The starting design was a 75-residue minibinder that laid two helices against a Rhodocyclales protein containing a proteinase inhibitor I42 (chagasin) domain.

Target sequence: MAMKRWFVVLGLASLLNGCAPSLFPVEMPVTASLSDSGGTASLIPYQPLVVRLPTNPSTGYVWSYTVTGDDVLRLDTVTGEAPAPDGMVGVPGLEVWSFRAQGTGRAVLTYIYARPWEKNTLPAKIFTLTVVVSPAR

Starting binder: SDEELLKEVEDFFSEEYEKLFKLRQRIVKRMRKKGSGKKMKKMIKKVQWMFPFMFRAMMNMEKKLLKFMRKAMKQ

A model of the two together, with the target as the first chain:
């Protein structure tokens, strides 16, 4: 019983890279951080958009958002991630906002970082993102 | 007047936001007096992360209420 010759050798080297097909293909999320403000995210329907924003919940500052334009985003979840434990003094936590594209069209996502009781003051931070959802090819 | 009522709603929510923030500070301060160990610090962080969600829920309610009031006043 000769081995399956070159396939056996190559297969051992490559087994971790492409073993199982996915029964439920998932589009890669488009990610954005504060440094992407003013930019554009291009999505196809059902593609996730993940927005990662620095925050310190102890200060009373809160991220809130509005969407203008077409109804092309659905908010799925918002989660908080603490800074790396013990490792990073002065590093803020993150809020992770997970959206999913729906329909097609164009919207602008605008976030402000402010204290809700301090009306008529400038936000401490602003994040904007133009979102374009186009049909898949 | 209608504009006075809109302002009453805005003022009510602004006062409630500030009260909620002060209450949060008191809760965290009390927890720190109970202990400073690793487990307590994790619990404090969990409590602190609950408050942004509470604030946003209240902000959304204020926004929706004012929107409906303004729409009704335009008729």
């Amino acid at each position: 019983m000769a081995m399956k010759r070159w396939f056996v050798v190559l297969g051992l080297a490559s087994l971790l890279n492409g073993c199982a097909p996915s029964l439920f293909p998932v589009e890669m999320p488009v990610t954005a951080s504060l440094s992407d403000s003013g930019g554009t995210a291009s999505l196809i329907p059902y593609q996730p958009l993940v927005v990662r924003l620095p925050t310190n919940p102890s200060t009373g500052y809160v991220w809130s958002y509005t969407v203008t334009g077409d109804d092309v985003l659905r908010l799925d979840t918002v989660t908080g991630e603490a800074p790396a434990p013990d490792g990073m003094v002065g590093v803020p936590g993150l809020e992770v906002w997970s959206f999913r594209a729906q329909g097609t069209g164009r919207a602008v996502l605008t976030y402000i970082y402010a204290r809700p009781w301090e009306k008529n003051t400038l936000p401490a931070k602003i994040f904007t993102l133009t979102v374009v959802v186009s049909p898949a090819r | 007047s209608d504009e006075e009522l809109l302002k009453e709603v805005e003022d009510f929510f602004s006062e409630e936001y500030e009260k909620l923030f002060k209450l949060r500070q008191r809760i965290v301060k009390r927890m720190r007096k109970k202990g400073s160990g690793k487990k307590m610090k994790k619990m404090i962080k969990k409590v602190q992360w609950m408050f942004p969600f509470m604030f946003r829920a209240m902000m959304n309610m204020e926004k929706k209420l004012l929107k409906f009031m303004r729409k009704a006043m335009k008729q």

All structures and binding effects described here were computed, and none was measured.

On the binder's first helix, Y17, E18 and F21 gathered around target W117, while R24 hydrogen-bonded to the backbone of target P57. On the second, W49 and P52 lay against target P57, and F55 covered target V62, P116 and W117. Binder R56 rested against target V62 and W97, hydrogen-bonded to the W63 backbone and formed a salt bridge with E95. Each candidate was made by editing the best binder so far, called the reference.

With W49F+P52K, binding was predicted to be far poorer. Binder W49 had covered target T55, P57, G80 and G93, with P52 also meeting P57. The candidate could not be placed reliably on the target, so there were no new contacts to interpret, and neither edit could be singled out.

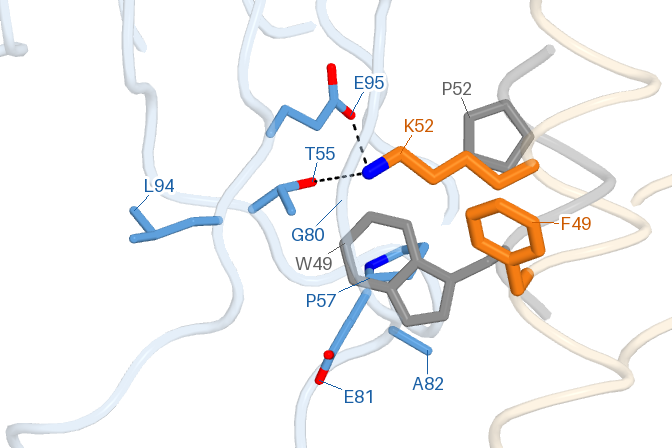
W49F+P52K near target T55, P57 and G80, with old side chains gray, new ones orange and target residues blue. Here and below, any dashes link polar atoms that lie close in one sampled model; the text follows the consensus of the predictions, so the two can differ.

For E10D+R56I, the prediction was that binding went down. Binder D10 formed a salt bridge with target K119, which E10 had only grazed. Binder I56 met target V78, E95 and W97 but lacked arginine's salt bridge and backbone hydrogen bond, and the pose shifted. Those polar losses plausibly outweighed the gain.

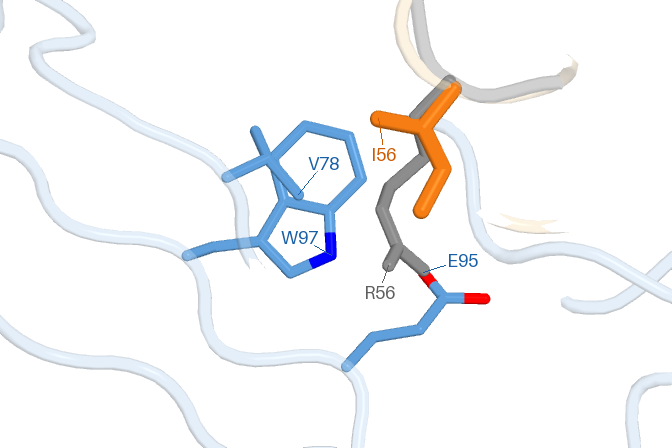
R56I near target V78, E95 and W97, with the old binder laid onto the new pose.

The modelled effect of F21V+F55I was reduced target engagement. Both edits replaced rings with smaller, branched side chains. Binder V21 kept target G60 and W117 but lost T59, while binder I55 kept target V62 and P116 but lost W117. Either loss could have mattered.

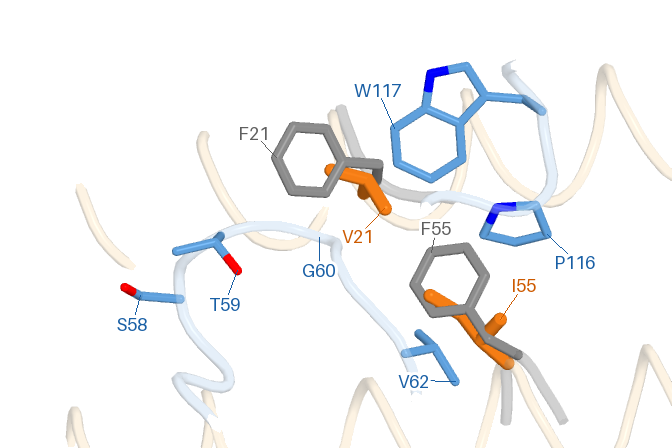
F21V+F55I beside target T59, G60, V62, P116 and W117.

The S14Q+R24M candidate looked like an improvement in predicted binding. Binder S14 had hardly reached the target, whereas the longer Q14 hydrogen-bonded to the backbone of target P116 and W117 and lay against K119. Binder M24 stayed on target S58 but gave up the hydrogen bond to P57. An amide suits exposed loop backbone, which may explain the gain, although the edits were not separated. Both were carried forward.

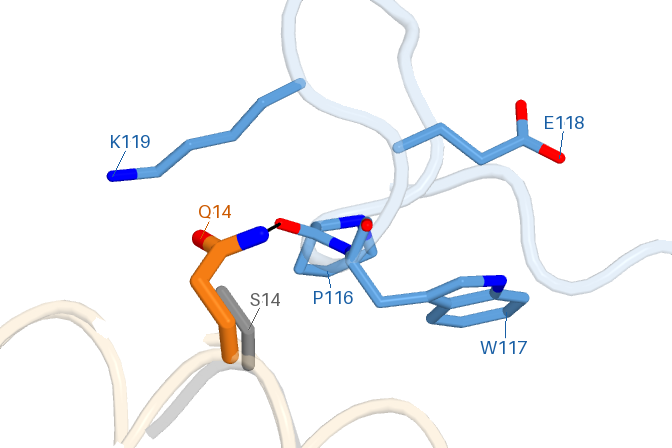
S14Q beside target P116, W117, E118 and K119.

Once K34L+W49F was made, binding was expected to be better, and this candidate became the reference. Binder position 34 had no lasting target contact before or after. At binder position 49, the smaller ring kept target T55, P57 and G80 and traded L94 and E95 for E81, A82 and G93. It may have fitted this glycine-bearing surface better, though L34 could have helped indirectly. In hindsight, P52K became the likelier cause of the first candidate's failure.

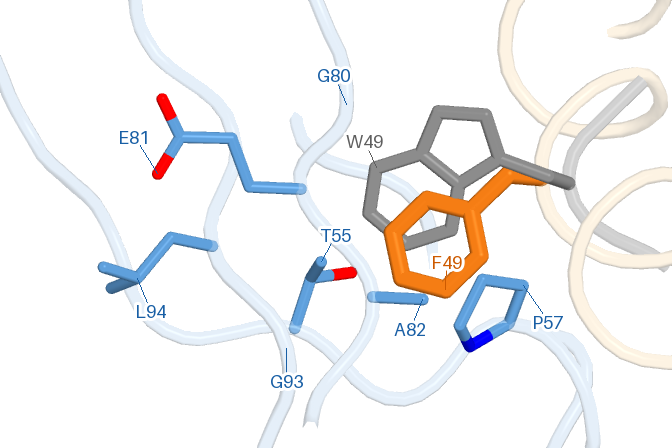
W49F among target T55, P57, G80, E81, A82 and G93.

The computed call for M59H was weaker binding. Binder M59 had rested on target P116, but histidine found no steady partner, and binder Q14 lost its hydrogen bond to target W117. A flexible, nonpolar chain probably suited the proline ring better than a polar imidazole did.

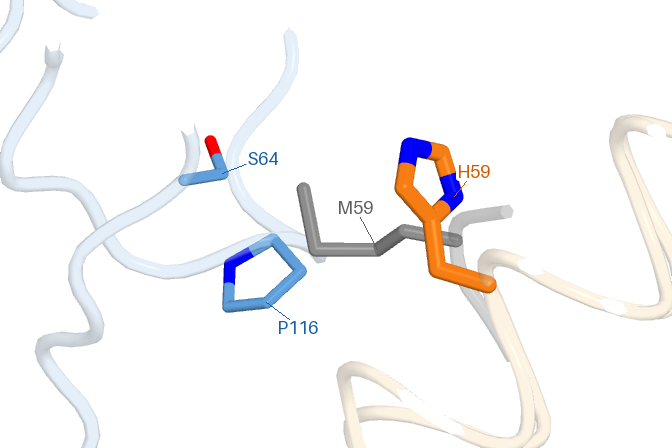
M59H near target S64 and P116.

Under R56L+E62S, predicted engagement fell below the reference. Binder L56 retained only target W97, losing V62, the W63 hydrogen bond and the E95 salt bridge. Binder position 62 made no steady contact in either form. Leucine cannot supply arginine's polar bonds, a plausible cost, but the second edit could also have contributed.

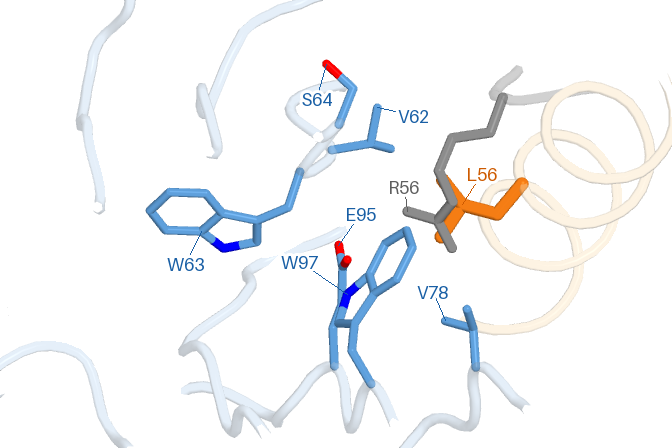
R56L among target V62, W63, E95 and W97.

F49L looked like a wash in the model. Leucine held target P57, G80 and A82 while letting go of T55, E81 and G93. The patch apparently tolerated a smaller hydrophobic group, but the reference kept F49.

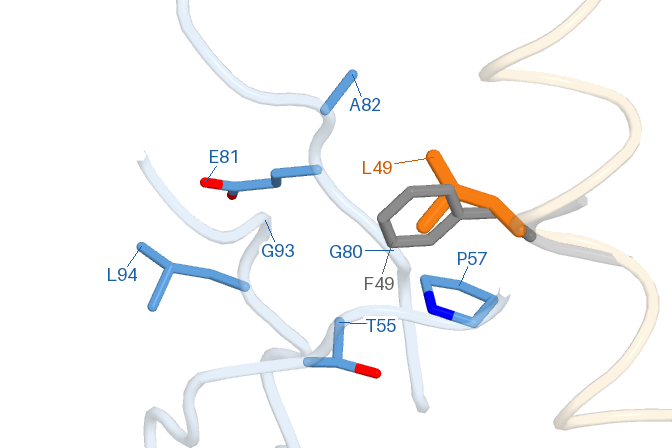
F49L near target T55, P57, G80 and A82.

With E62L alone, binding was predicted to be poorer. Neither side chain held the target steadily, so direct contacts did not explain the result. Elsewhere, binder F55 lost target W117, and binder Q14 moved its hydrogen bond from target W117 to K119. The same rearrangement had accompanied R56L+E62S, a further reason not to blame that result wholly on R56L.

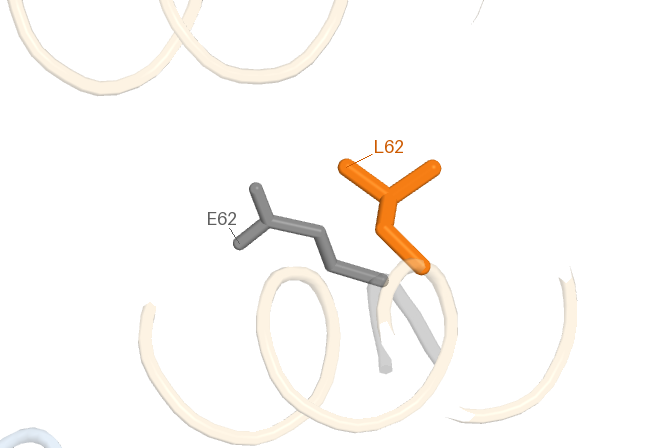
E62L, with the old binder laid onto the new pose and no target residue close enough to draw.

For E10Q+Y17I, computed binding was flat. Binder position 10 gave up a marginal touch on target K119, and binder I17 met target P116 and W117 as tyrosine had. Binder F55 came away from target V62, P116 and W117 with no evident net cost. The tyrosine ring seemed dispensable in this pairing, but neither edit was kept.

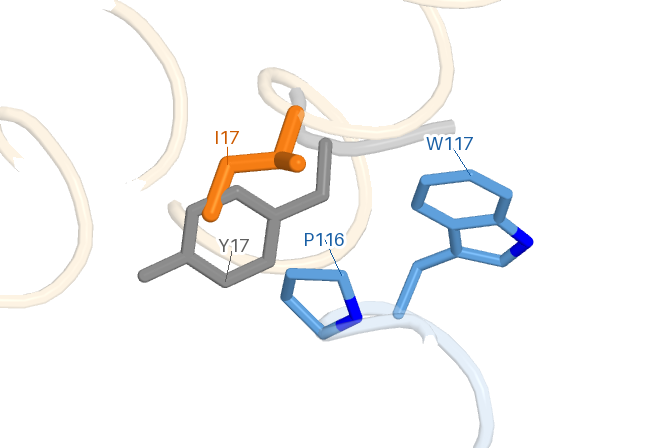
Y17I beside target P116 and W117, with the old binder laid onto the new pose.

The predicted effect of Q14H+R56F was a large drop in engagement. Binder H14 still hydrogen-bonded to the target backbone, at P116 instead of W117. Binder F56 reached target L75, V78 and W97 but lost the bonds to W63 and E95. Nonpolar contact seemed a poor substitute for them, although histidine may have shared the blame.

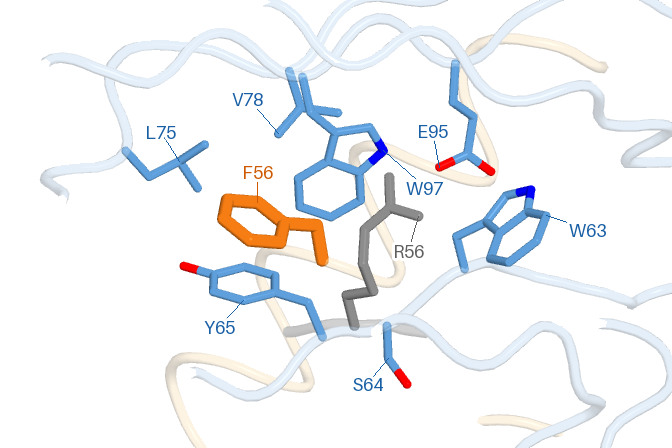
R56F among target W63, L75, V78, E95 and W97.

Y17W+R56Y looked like a long step backward in modelled binding. Binder W17 kept target P116 but lost W117. Binder Y56 lay against target V78 and W97 and hydrogen-bonded to E95, yet lacked the salt bridge and the bond to W63. A neutral hydroxyl probably could not replace arginine's charged group, and the bulkier W17 may have added to the cost.

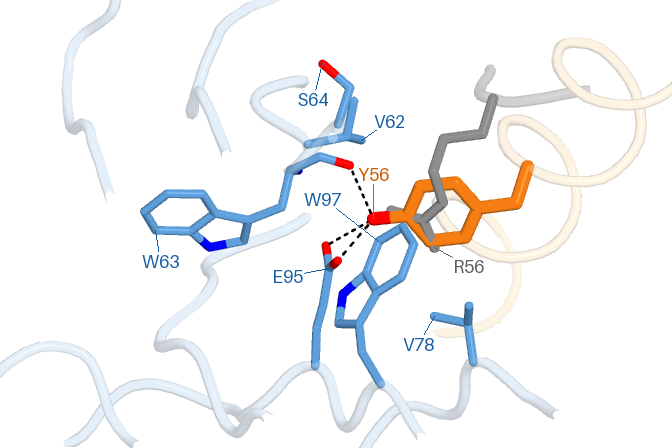
R56Y among target W63, V78, E95 and W97.

With K38Y+F49I, binding was expected to be comparable. Binder Y38 settled against target P85 and D86, which lysine had only brushed. Binder I49 retained target P57, G80 and E81 but lost T55, A82 and G93. As with leucine, an aliphatic side chain seemed adequate there. The reference was unchanged.

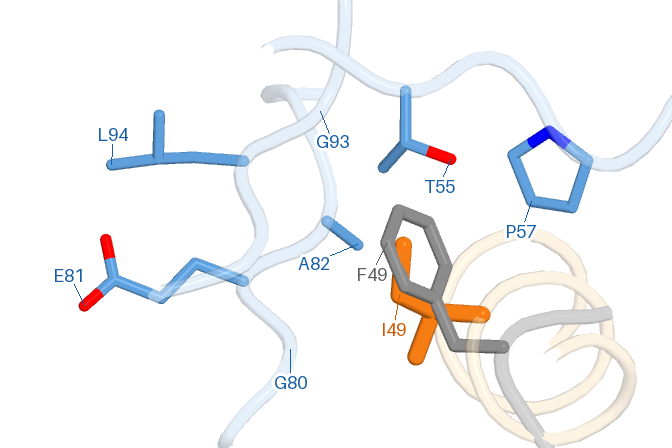
F49I near target P57, G80, E81 and A82.

The prediction for K41R was essentially level binding, and the edit was not kept. Binder K41 had only skimmed target P85, whereas arginine formed a salt bridge with target D86. Charge pairs at an interface's edge compete with water, which may be why this one brought no clear benefit.

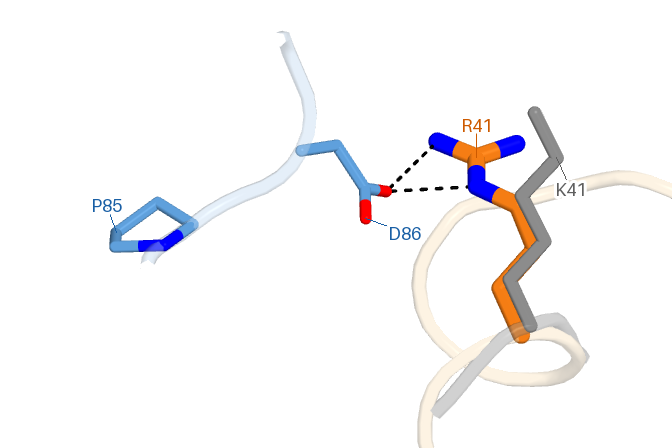
K41R beside target P85 and D86.

F21L+M24N sharply reduced computed engagement. Binder L21 still met target T59, G60 and W117, while binder N24 exchanged methionine's contact with target S58 for a faint touch on P57 and S58. These modest changes did not fully explain so large a fall. Losing both a broad ring and a long nonpolar chain may have loosened the fit.

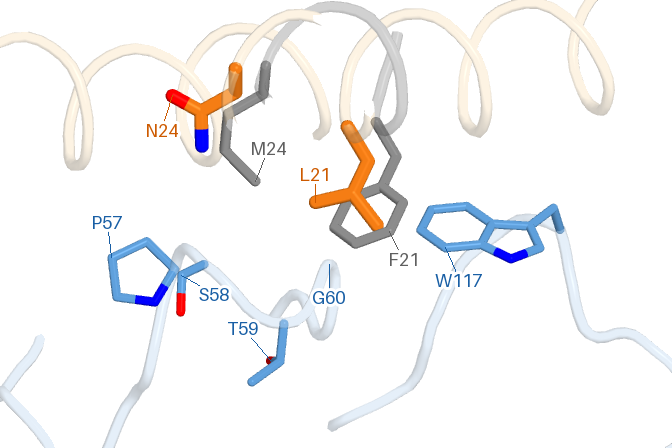
F21L+M24N near target P57, S58, T59, G60 and W117.

F55I on its own looked like an improvement in predicted binding, and it was kept. Isoleucine retained target V62 and released P116 and W117. Meanwhile binder F51 gained target G60 and V62, and binder F21 took over target S58 from binder M24. The smaller side chain may have let the neighbouring rings settle. This pointed to F21V as the liability in F21V+F55I, though the surrounding sequence had changed since then.

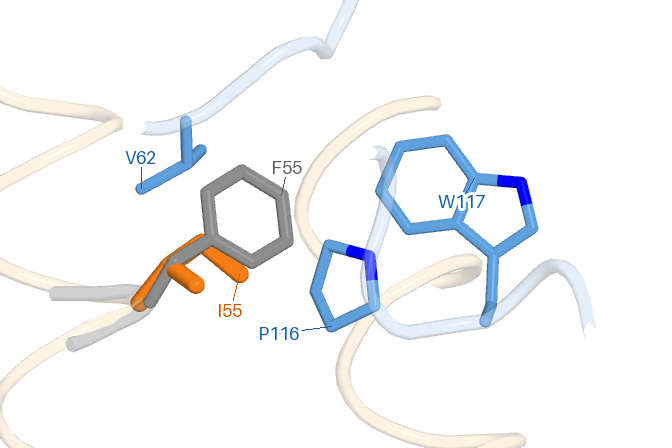
F55I beside target V62, P116 and W117.

That candidate was the best overall. It carried S14Q+R24M+K34L+W49F+F55I, had a confidently modelled interface, and was predicted to bind far better than the starting design.

Final binder: SDEELLKEVEDFFQEEYEKLFKLMQRIVKRMRKLGSGKKMKKMIKKVQFMFPFMIRAMMNMEKKLLKFMRKAMKQ

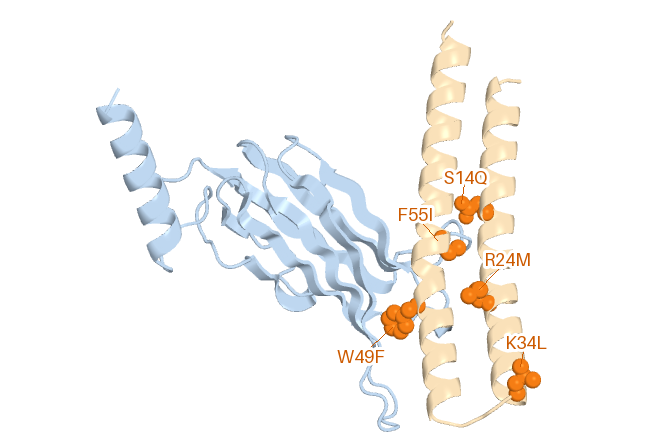
The whole final complex, with the target pale blue, the binder pale orange and side chains that differ from the start as orange spheres.

Taken together, the predictions favored a hydrophobic binder face supported by well-placed polar groups. They favored arginine at binder position 56, pairing with target E95 and the W63 backbone. Every candidate that replaced it fared worse, although each carried a second edit. Glutamine at binder position 14, introduced together with M24, supplied a hydrogen bond to the target's P116–W117 loop.

Among the binder's nonpolar positions, the predictions favored phenylalanine at 21 against target T59, G60 and W117, methionine at 59 against target P116, and a compact isoleucine at 55, sharing target V62 with binder F51. Binder position 49 accepted phenylalanine, leucine or, in a paired edit, isoleucine. The binder edits to avoid were M59H and E62L and, on the weaker evidence of pairs, replacing R56, shrinking F21, or introducing K52 or N24. New contacts around target P85 and D86 brought no clear predicted gain.